Design review: a 94-residue minibinder against a Bdellovibrionales thioesterase

Target, a thioesterase from an unclassified member of the Bdellovibrionales (possibly one domain of it): MSKHQKHIWHFTVLEDHLDSFSHMNHATYLQLFEQARWELVTERGYGLKKILATQIGPTILEAHIHYNRELLLRENITIETECTEYRRKIGKIFQRMINSQGQEAATLEIKLGLFDLKTRKLIAPTNEWLHAIDAESL
Starting binder: DPSVVRSSLRVEPRPGGLLVLRLTRADADASPAAGAADILEQLPVLRREFGNLDRDTRQEVEIVAVGGRRQARPFEARSLDELRARLAAIAAER

Backbone model:
């Protein structure tokens, strides 16, 4: 069956997320996308504690971010996260940042892999990792 | 719609240990200094997340306008320290 399960994370823009022109700066877009991925994997058992214990965690290999619309103070945003493909050692995650009006404010497409920190090598995904990013049916 | 994609950052590996950082900017905001500052501000997040953006990874930087017009001469850095220094110098040229 089609698997287009999306993880949803809600966030409210506050003063320290803004640049001097009262818009969210580009670095904060990346940071919030990253936090949304942390929320997904942590609630599914692959947060920082798991990574530290196993010394096996994700690394990003490629990224393409688009900044489509500005985000403003006190805007309630939604970040959607979905693993769209996982082949051999490389997974693809697509994220969308949605503003309070339901419009796409930003997108991020990443390619990532599971990294063994002890050997410094990319490895095939473990079942625990595939579960964490909701990619078991891919 | 006036909210069409205004800018983007693409970070991708190439053979030989090269990481290409390509920033595409909206024409209204276009300048080499602003583009360099933009990349520089994102660098701590990128370094944390990219396993191949470490101390000795080579990087090539491109800053272009929407539509492909180059806004600055591309450059290559041979370390994260050099990348940071080169970006800071360009950002200061306002």

The site on the target has two main parts. One is a strand, I60 to Y67, whose backbone pairs with the binder's first strand; the other is a helix carrying H26, A27, L30, Q31, E34 and R37, which faces the binder's first helix. Loop residues N68, R69, E70 and L72 extend the strand side. The surface is mixed: greasy at L30, I60 and I65, acidic at E34, E62 and E70, basic at R37 and R69. In the starting binder, S7, L9 and V11 pair with Y67, I65 and A63, while F50 covers I60 to A63 from the helix. Structures and binding verdicts alike are computed from predicted complexes; nothing here has been measured.

The first variant is V4F/L46E. In the starting design, loop residue V4 only grazes N68, and L46, on the helix, rests against L30. Predicted affinity is far lower, and the starting design stays the base. The modelled complex is too uncertain to read new contacts from. A charge facing greasy L30 is a likely problem, but the two swaps can't be separated.

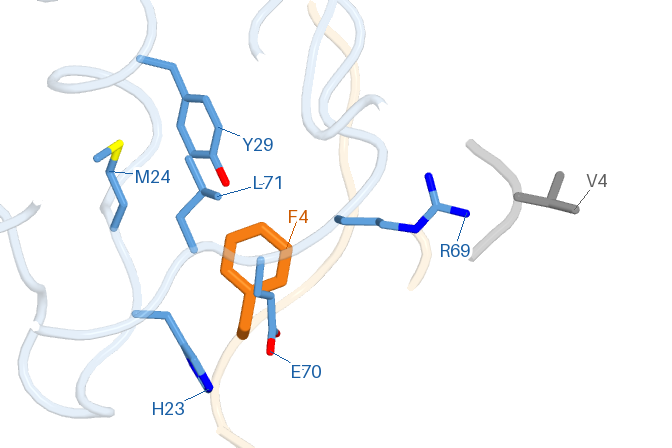
Close-up of V4F laid onto the earlier design's pose, near M24, R69 and E70, with the old side chain gray, the new one orange and the target's residues blue. Throughout, dashed lines are the polar contacts of just the one model drawn; the text goes by what most predictions agree on, which may be fewer bonds.

Next comes L9F/F50L. L9 pairs its backbone with I65 in the middle of the strand, and F50 spreads over I60, L61, E62 and A63. The pair is predicted to be strongly deleterious, so nothing is carried forward. No reliable placement emerges. Leucine is smaller than phenylalanine and probably covers less of the strand at position 50, though L9F may share the blame.

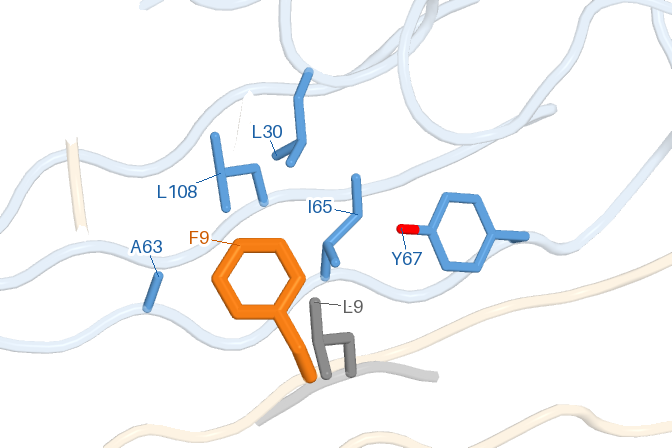
Close-up of L9F laid onto the earlier design's pose, with I65, A63 and Y67 of the target.

The variant L9M/L46F changes the same strand position and the helix residue against L30. It brings a large predicted loss, and the best design so far is unchanged. Yet M9 still pairs with I65 and F46 still rests against L30, so the contacts don't explain the result.

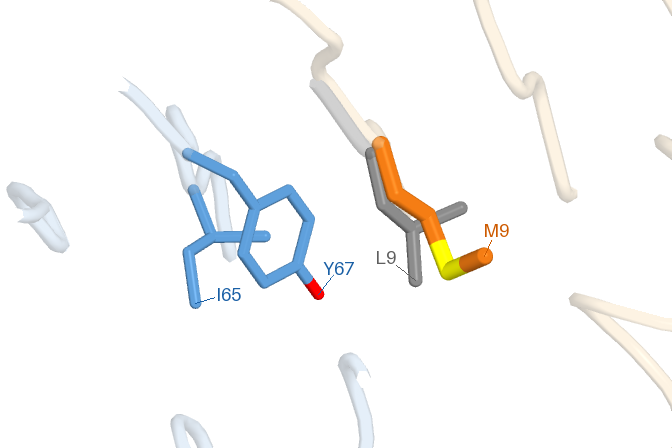
Close-up of L9M beside I65 and Y67 of the target.

In D1N/L46I, the first swap touches a loop residue that forms a salt bridge with R69, the second the leucine against L30. Predicted affinity is lower, and the base stays as it was. N1 has no steady partner, I46 merely grazes L30, and R6 loses its backbone pairing with Y67. Asparagine has no charge to offer R69, which may be part of the cost.

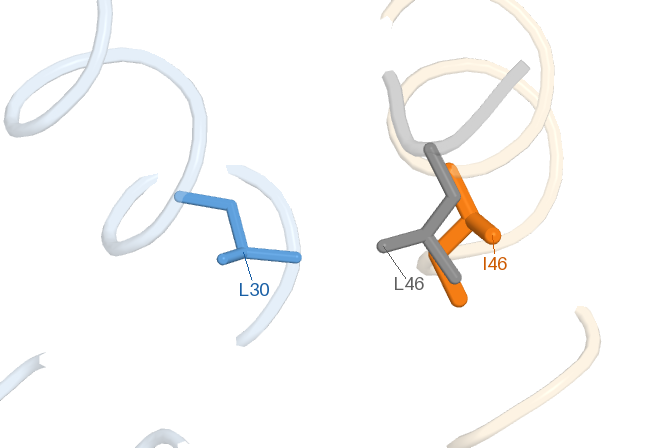
Close-up of L46I facing L30 of the target.

The variant S3V/R10S works along the binder's edge. S3 hydrogen-bonds to R69; R10 bridges to E62, hydrogen-bonds to H64 and lies against it. The pair is predicted to be neutral, and it is not carried forward. V3 now pairs its backbone with E70, and S10 keeps only its contact with H64. E12 gains a hydrogen bond to H64, which may help offset the lost salt bridge.

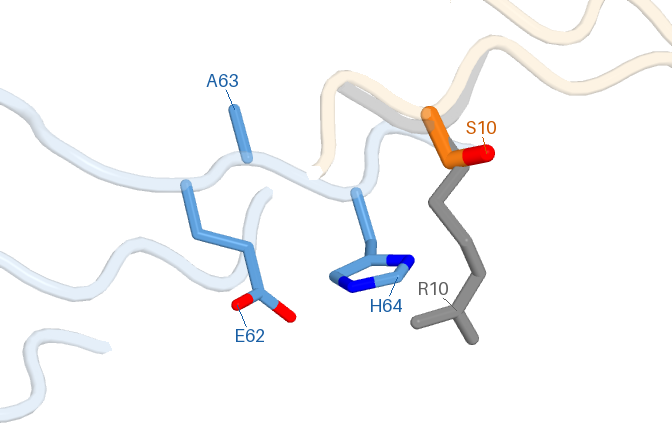
Close-up of R10S with E62, A63 and H64 of the target.

P13I/G51N alters both ends of the contact around the target strand. P13 sits against E62, and G51 makes a backbone hydrogen bond to T59. Predicted affinity drops far below that of the best design so far, which is kept. The model gives no dependable contacts, so the cause stays open.

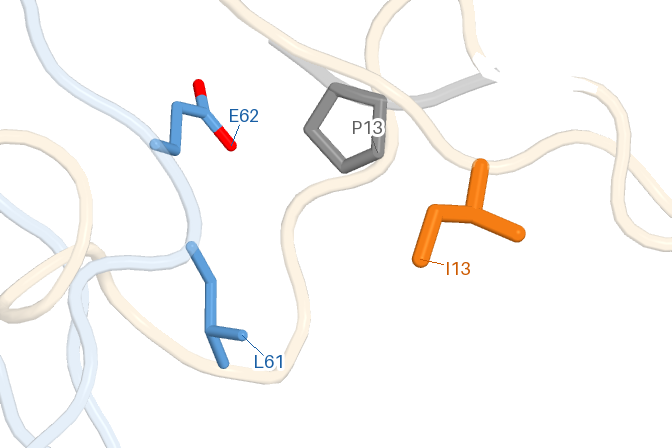
Close-up of P13I laid onto the earlier design's pose, with L61 and E62 of the target.

V45H/F50I changes two helix residues. V45 nestles against L30 and Q31, and F50 covers I60 to A63. The outcome is a large predicted loss, leaving the base untouched. The binding pose is no longer trustworthy. Histidine is more polar than valine, a plausible mismatch beside L30, and isoleucine lacks phenylalanine's aromatic ring; neither swap is isolated.

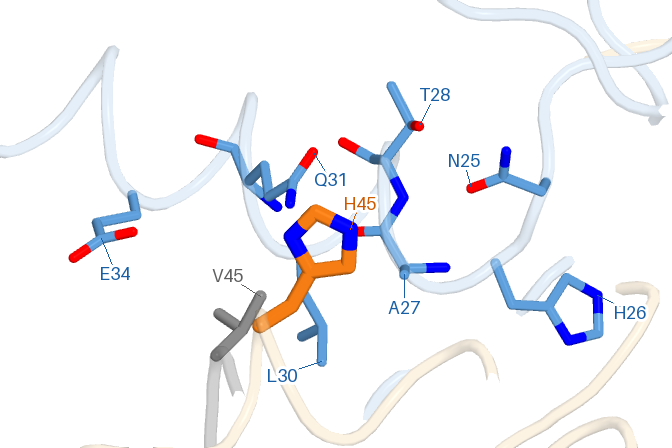
Close-up of V45H laid onto the earlier design's pose, near H26, L30, Q31 and E34 of the target.

D1W/R6F places aromatic residues in the first loop. D1 holds its salt bridge with R69, and R6 pairs its backbone with Y67. This is predicted to be heavily deleterious, and the best design so far remains. No contacts can be assigned with confidence. Tryptophan can't replace the charge that D1 offers R69, a likely part of the loss.

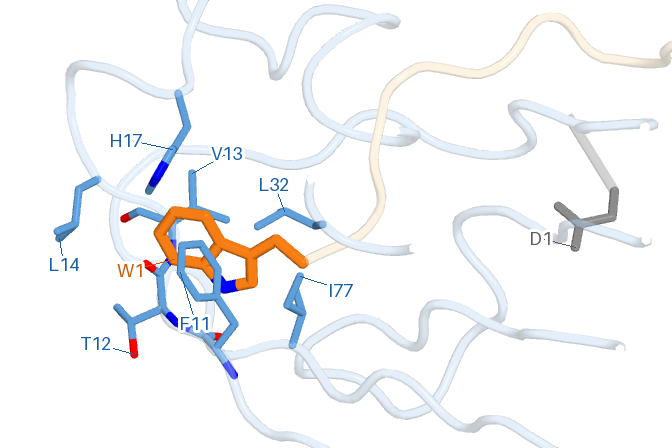
Close-up of D1W laid onto the earlier design's pose, with F11, H17, L32 and I77 among the target residues drawn.

The variant R10N/F50A removes the arginine that engages E62 and H64, and the phenylalanine over I60 to A63. Predicted affinity is far lower; the base is kept. The predicted interface is too unsure to describe. Alanine is much smaller than phenylalanine and probably leaves the strand poorly covered, though R10N came with it.

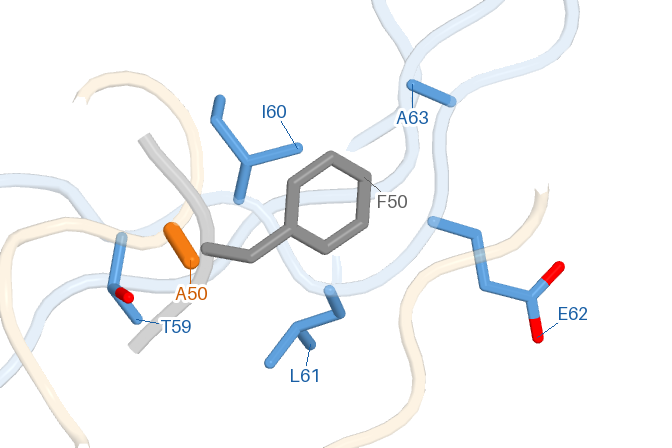
Close-up of F50A with T59, I60, L61, E62 and A63 of the target.

In Q42M/N52E, Q42 lies across H26, A27 and L30 and hydrogen-bonds to Y67, while N52 brushes I60 and L61. The variant shows a predicted loss, and the best design so far stands. M42 keeps the three helix contacts but not the hydrogen bond, and E52 finds no steady partner. L46 also leaves L30. Methionine's side chain can't hydrogen-bond as glutamine's does, a likely contributor.

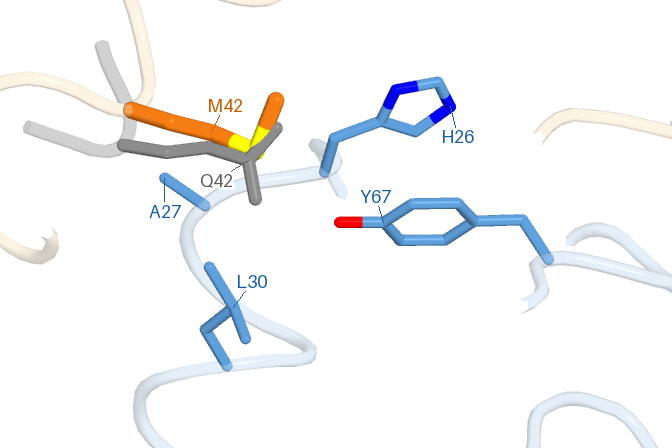
Close-up of Q42M with H26, A27, L30 and Y67 of the target.

S8N/F50W changes a strand serine that rests on H66, along with the phenylalanine over I60 to A63. It is predicted to be strongly deleterious, so the base does not move. Again the pose is unreliable. Tryptophan is bulkier than phenylalanine and may not fit the space, but S8N can't be ruled out as the cause.

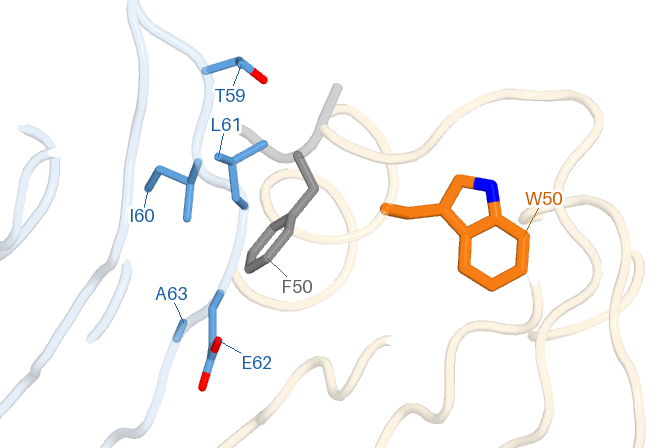
Close-up of F50W laid onto the earlier design's pose, with I60, L61, E62 and A63 of the target.

L9M/L23F pairs a swap at the I65 position with one on the binder's second strand, where L23 has no steady contact. Predicted affinity is higher, and this variant becomes the best design so far. M9 keeps its pairing and now rests on I65; F23 reaches H26 and Y67. V5 settles on Y67 and R69, and S7 hydrogen-bonds to H26, though R6 loses its pairing with Y67. The larger aromatic ring at 23 probably helps fill the space by H26 and Y67, but the gain belongs to the pair.

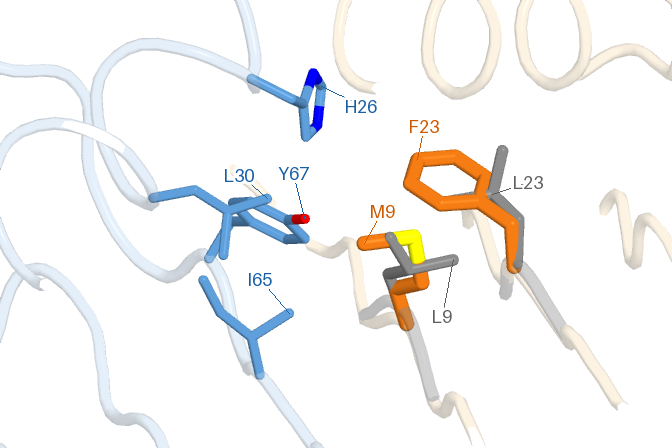
Close-up of L9M and L23F with H26, L30, I65 and Y67 of the target.

Built on that design, V5I/V11A alters V5, which touches Y67, R69 and E70 and pairs with N68, and V11, which pairs with A63. The result is a large predicted loss, and the swaps are dropped. Both pairings persist, and I5 adds contact with N68. E41 loses N25, and E49 loses a backbone pairing with I60. Alanine's smaller side chain may weaken the strand, but these contacts don't fully account for so large a drop.

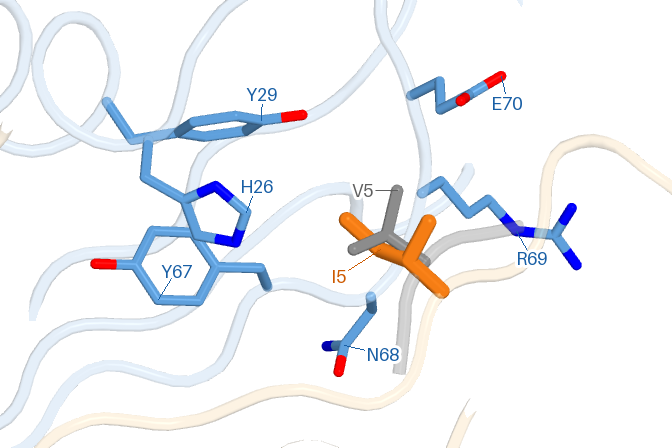
Close-up of V5I with Y67, N68, R69 and E70 of the target.

The variant S3P/R6K returns to the first loop. S3 now hydrogen-bonds to R69 and pairs its backbone with E70, while R6 just brushes Y67. Predicted affinity is lower, and the best design so far holds. P3 only skims N68 and R69, K6 has similarly light contact, and V5 comes away from Y67 and R69. Proline's side chain can't hydrogen-bond, so the loss of the R69 contact is no surprise.

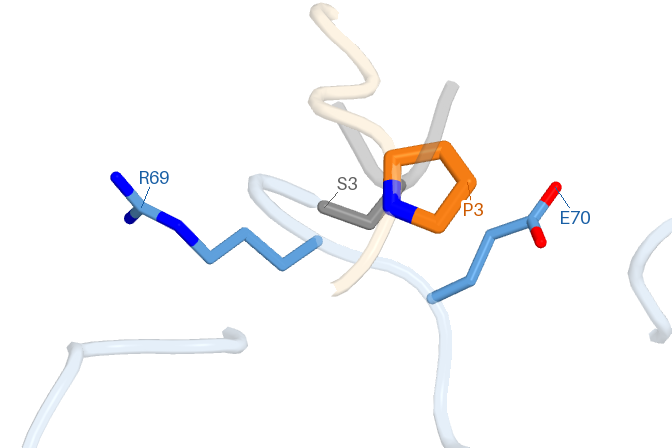
Close-up of S3P beside R69 and E70 of the target.

S3H/P13K swaps that same loop serine and the proline resting on E62. It is a predicted gain, and both changes are carried forward. H3 keeps the backbone pairing with E70, adds a hydrogen bond to it and rests on L72. K13 pairs its backbone with L61, and R10 regains its salt bridge with E62. Some helix contacts go: Q42 with L30, F50 with L61. Lysine's positive charge may also suit the acidic surroundings of E62, though neither swap is isolated.

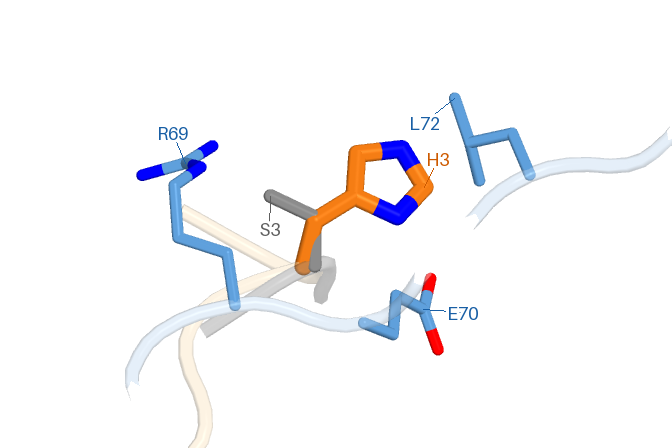
Close-up of S3H with R69, E70 and L72 of the target.

V5R/M9L changes the valine against Y67, R69 and E70, and the methionine that pairs with I65 and rests on it. Predicted affinity is lower, so the new base stays. R5 gains a salt bridge with E70 but gives up Y67 and R69; L9 keeps only its pairing. H3 loses some contact with E70, and F23 leaves Y67. A positive charge near R69 may be unwelcome, which could offset the bridge.

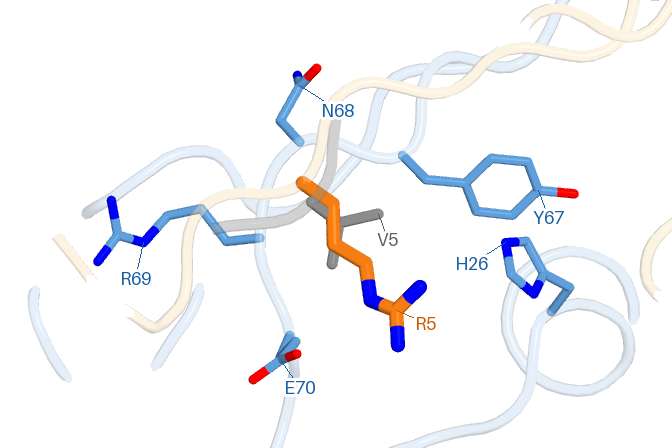
Close-up of V5R with H26, Y67, R69 and E70 of the target.

S7D/M9L changes the serine that hydrogen-bonds to H26 and pairs with Y67, together with the methionine on I65. It is predicted to be strongly deleterious, and the best design so far is retained. D7 keeps both bonds and adds contact with Y67; L9 keeps its pairing and its contact with I65. F23 loses Y67, and V5 loses E70. These modest shifts don't explain the size of the fall.

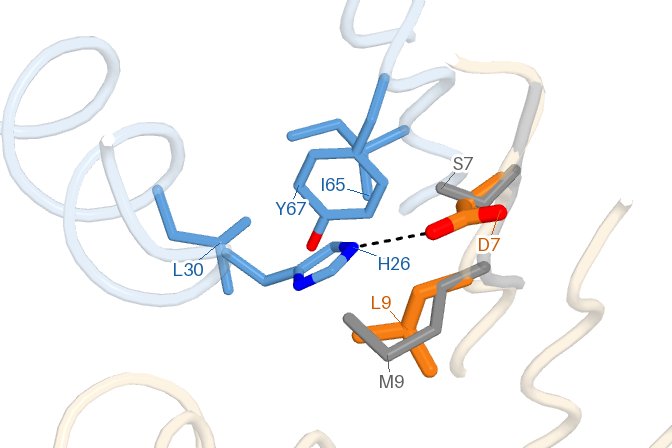
Close-up of S7D and M9L with H26, L30, I65 and Y67 of the target.

E12D/E49I touches two acidic residues. E12 sits close to E62, like charge to like; E49 lies near E34 and I60 and bridges to R37. The variant is predicted to be neutral, and it is not adopted. D12 still faces E62, while I49 rests on L30 and I60. Greasy contact may make up for the lost salt bridge.

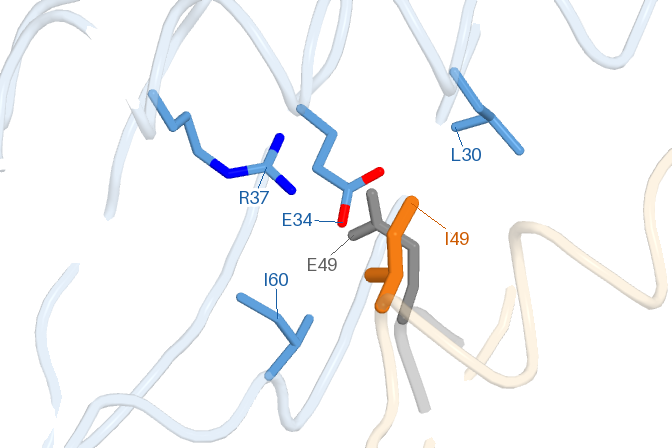
Close-up of E49I with L30, E34, R37 and I60 of the target.

The best design overall is therefore the one carrying S3H, L9M, P13K and L23F, with predicted affinity far higher than the start's: DPHVVRSSMRVEKRPGGLLVLRFTRADADASPAAGAADILEQLPVLRREFGNLDRDTRQEVEIVAVGGRRQARPFEARSLDELRARLAAIAAER

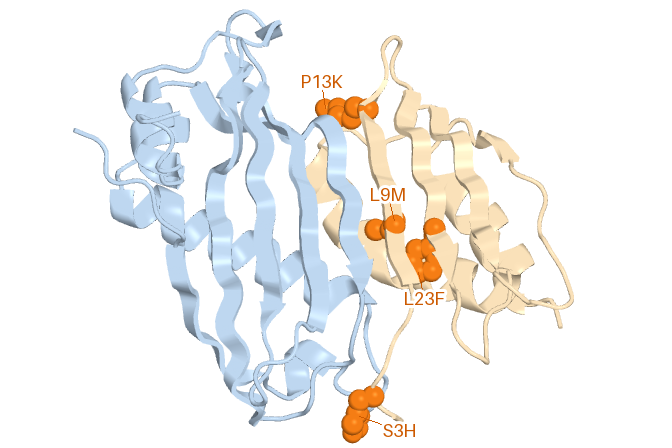
The whole final complex, with the target pale blue, the binder pale orange and the side chains that differ from the start as orange spheres.

What the predictions favor is a strand that keeps its backbone pairing with Y67, I65 and A63 through positions 7, 9 and 11. Pairing alone is not enough, since several variants that keep it still lose. Small, polar S7 suits H26 and Y67, and methionine at 9 appears in the best design, but its own effect is never isolated. Keep valine at 5 and 11.

On the helix, keep phenylalanine at 50: leucine, isoleucine, alanine and tryptophan all accompany large losses, each with a second swap. Leucine at 46 and valine at 45 suit the greasy patch at L30, and glutamine at 42 adds a hydrogen bond to Y67. Phenylalanine at 23 looks useful beside H26 and Y67.

At the edges, favor an acid at 1 for R69, histidine at 3 for E70 and L72, and lysine at 13 near E62. R10 and E49 make salt bridges, yet swaps there can be neutral, so they seem more negotiable. Avoid proline at 3, resizing F50 and putting a charge against L30. Swaps made together still need testing apart.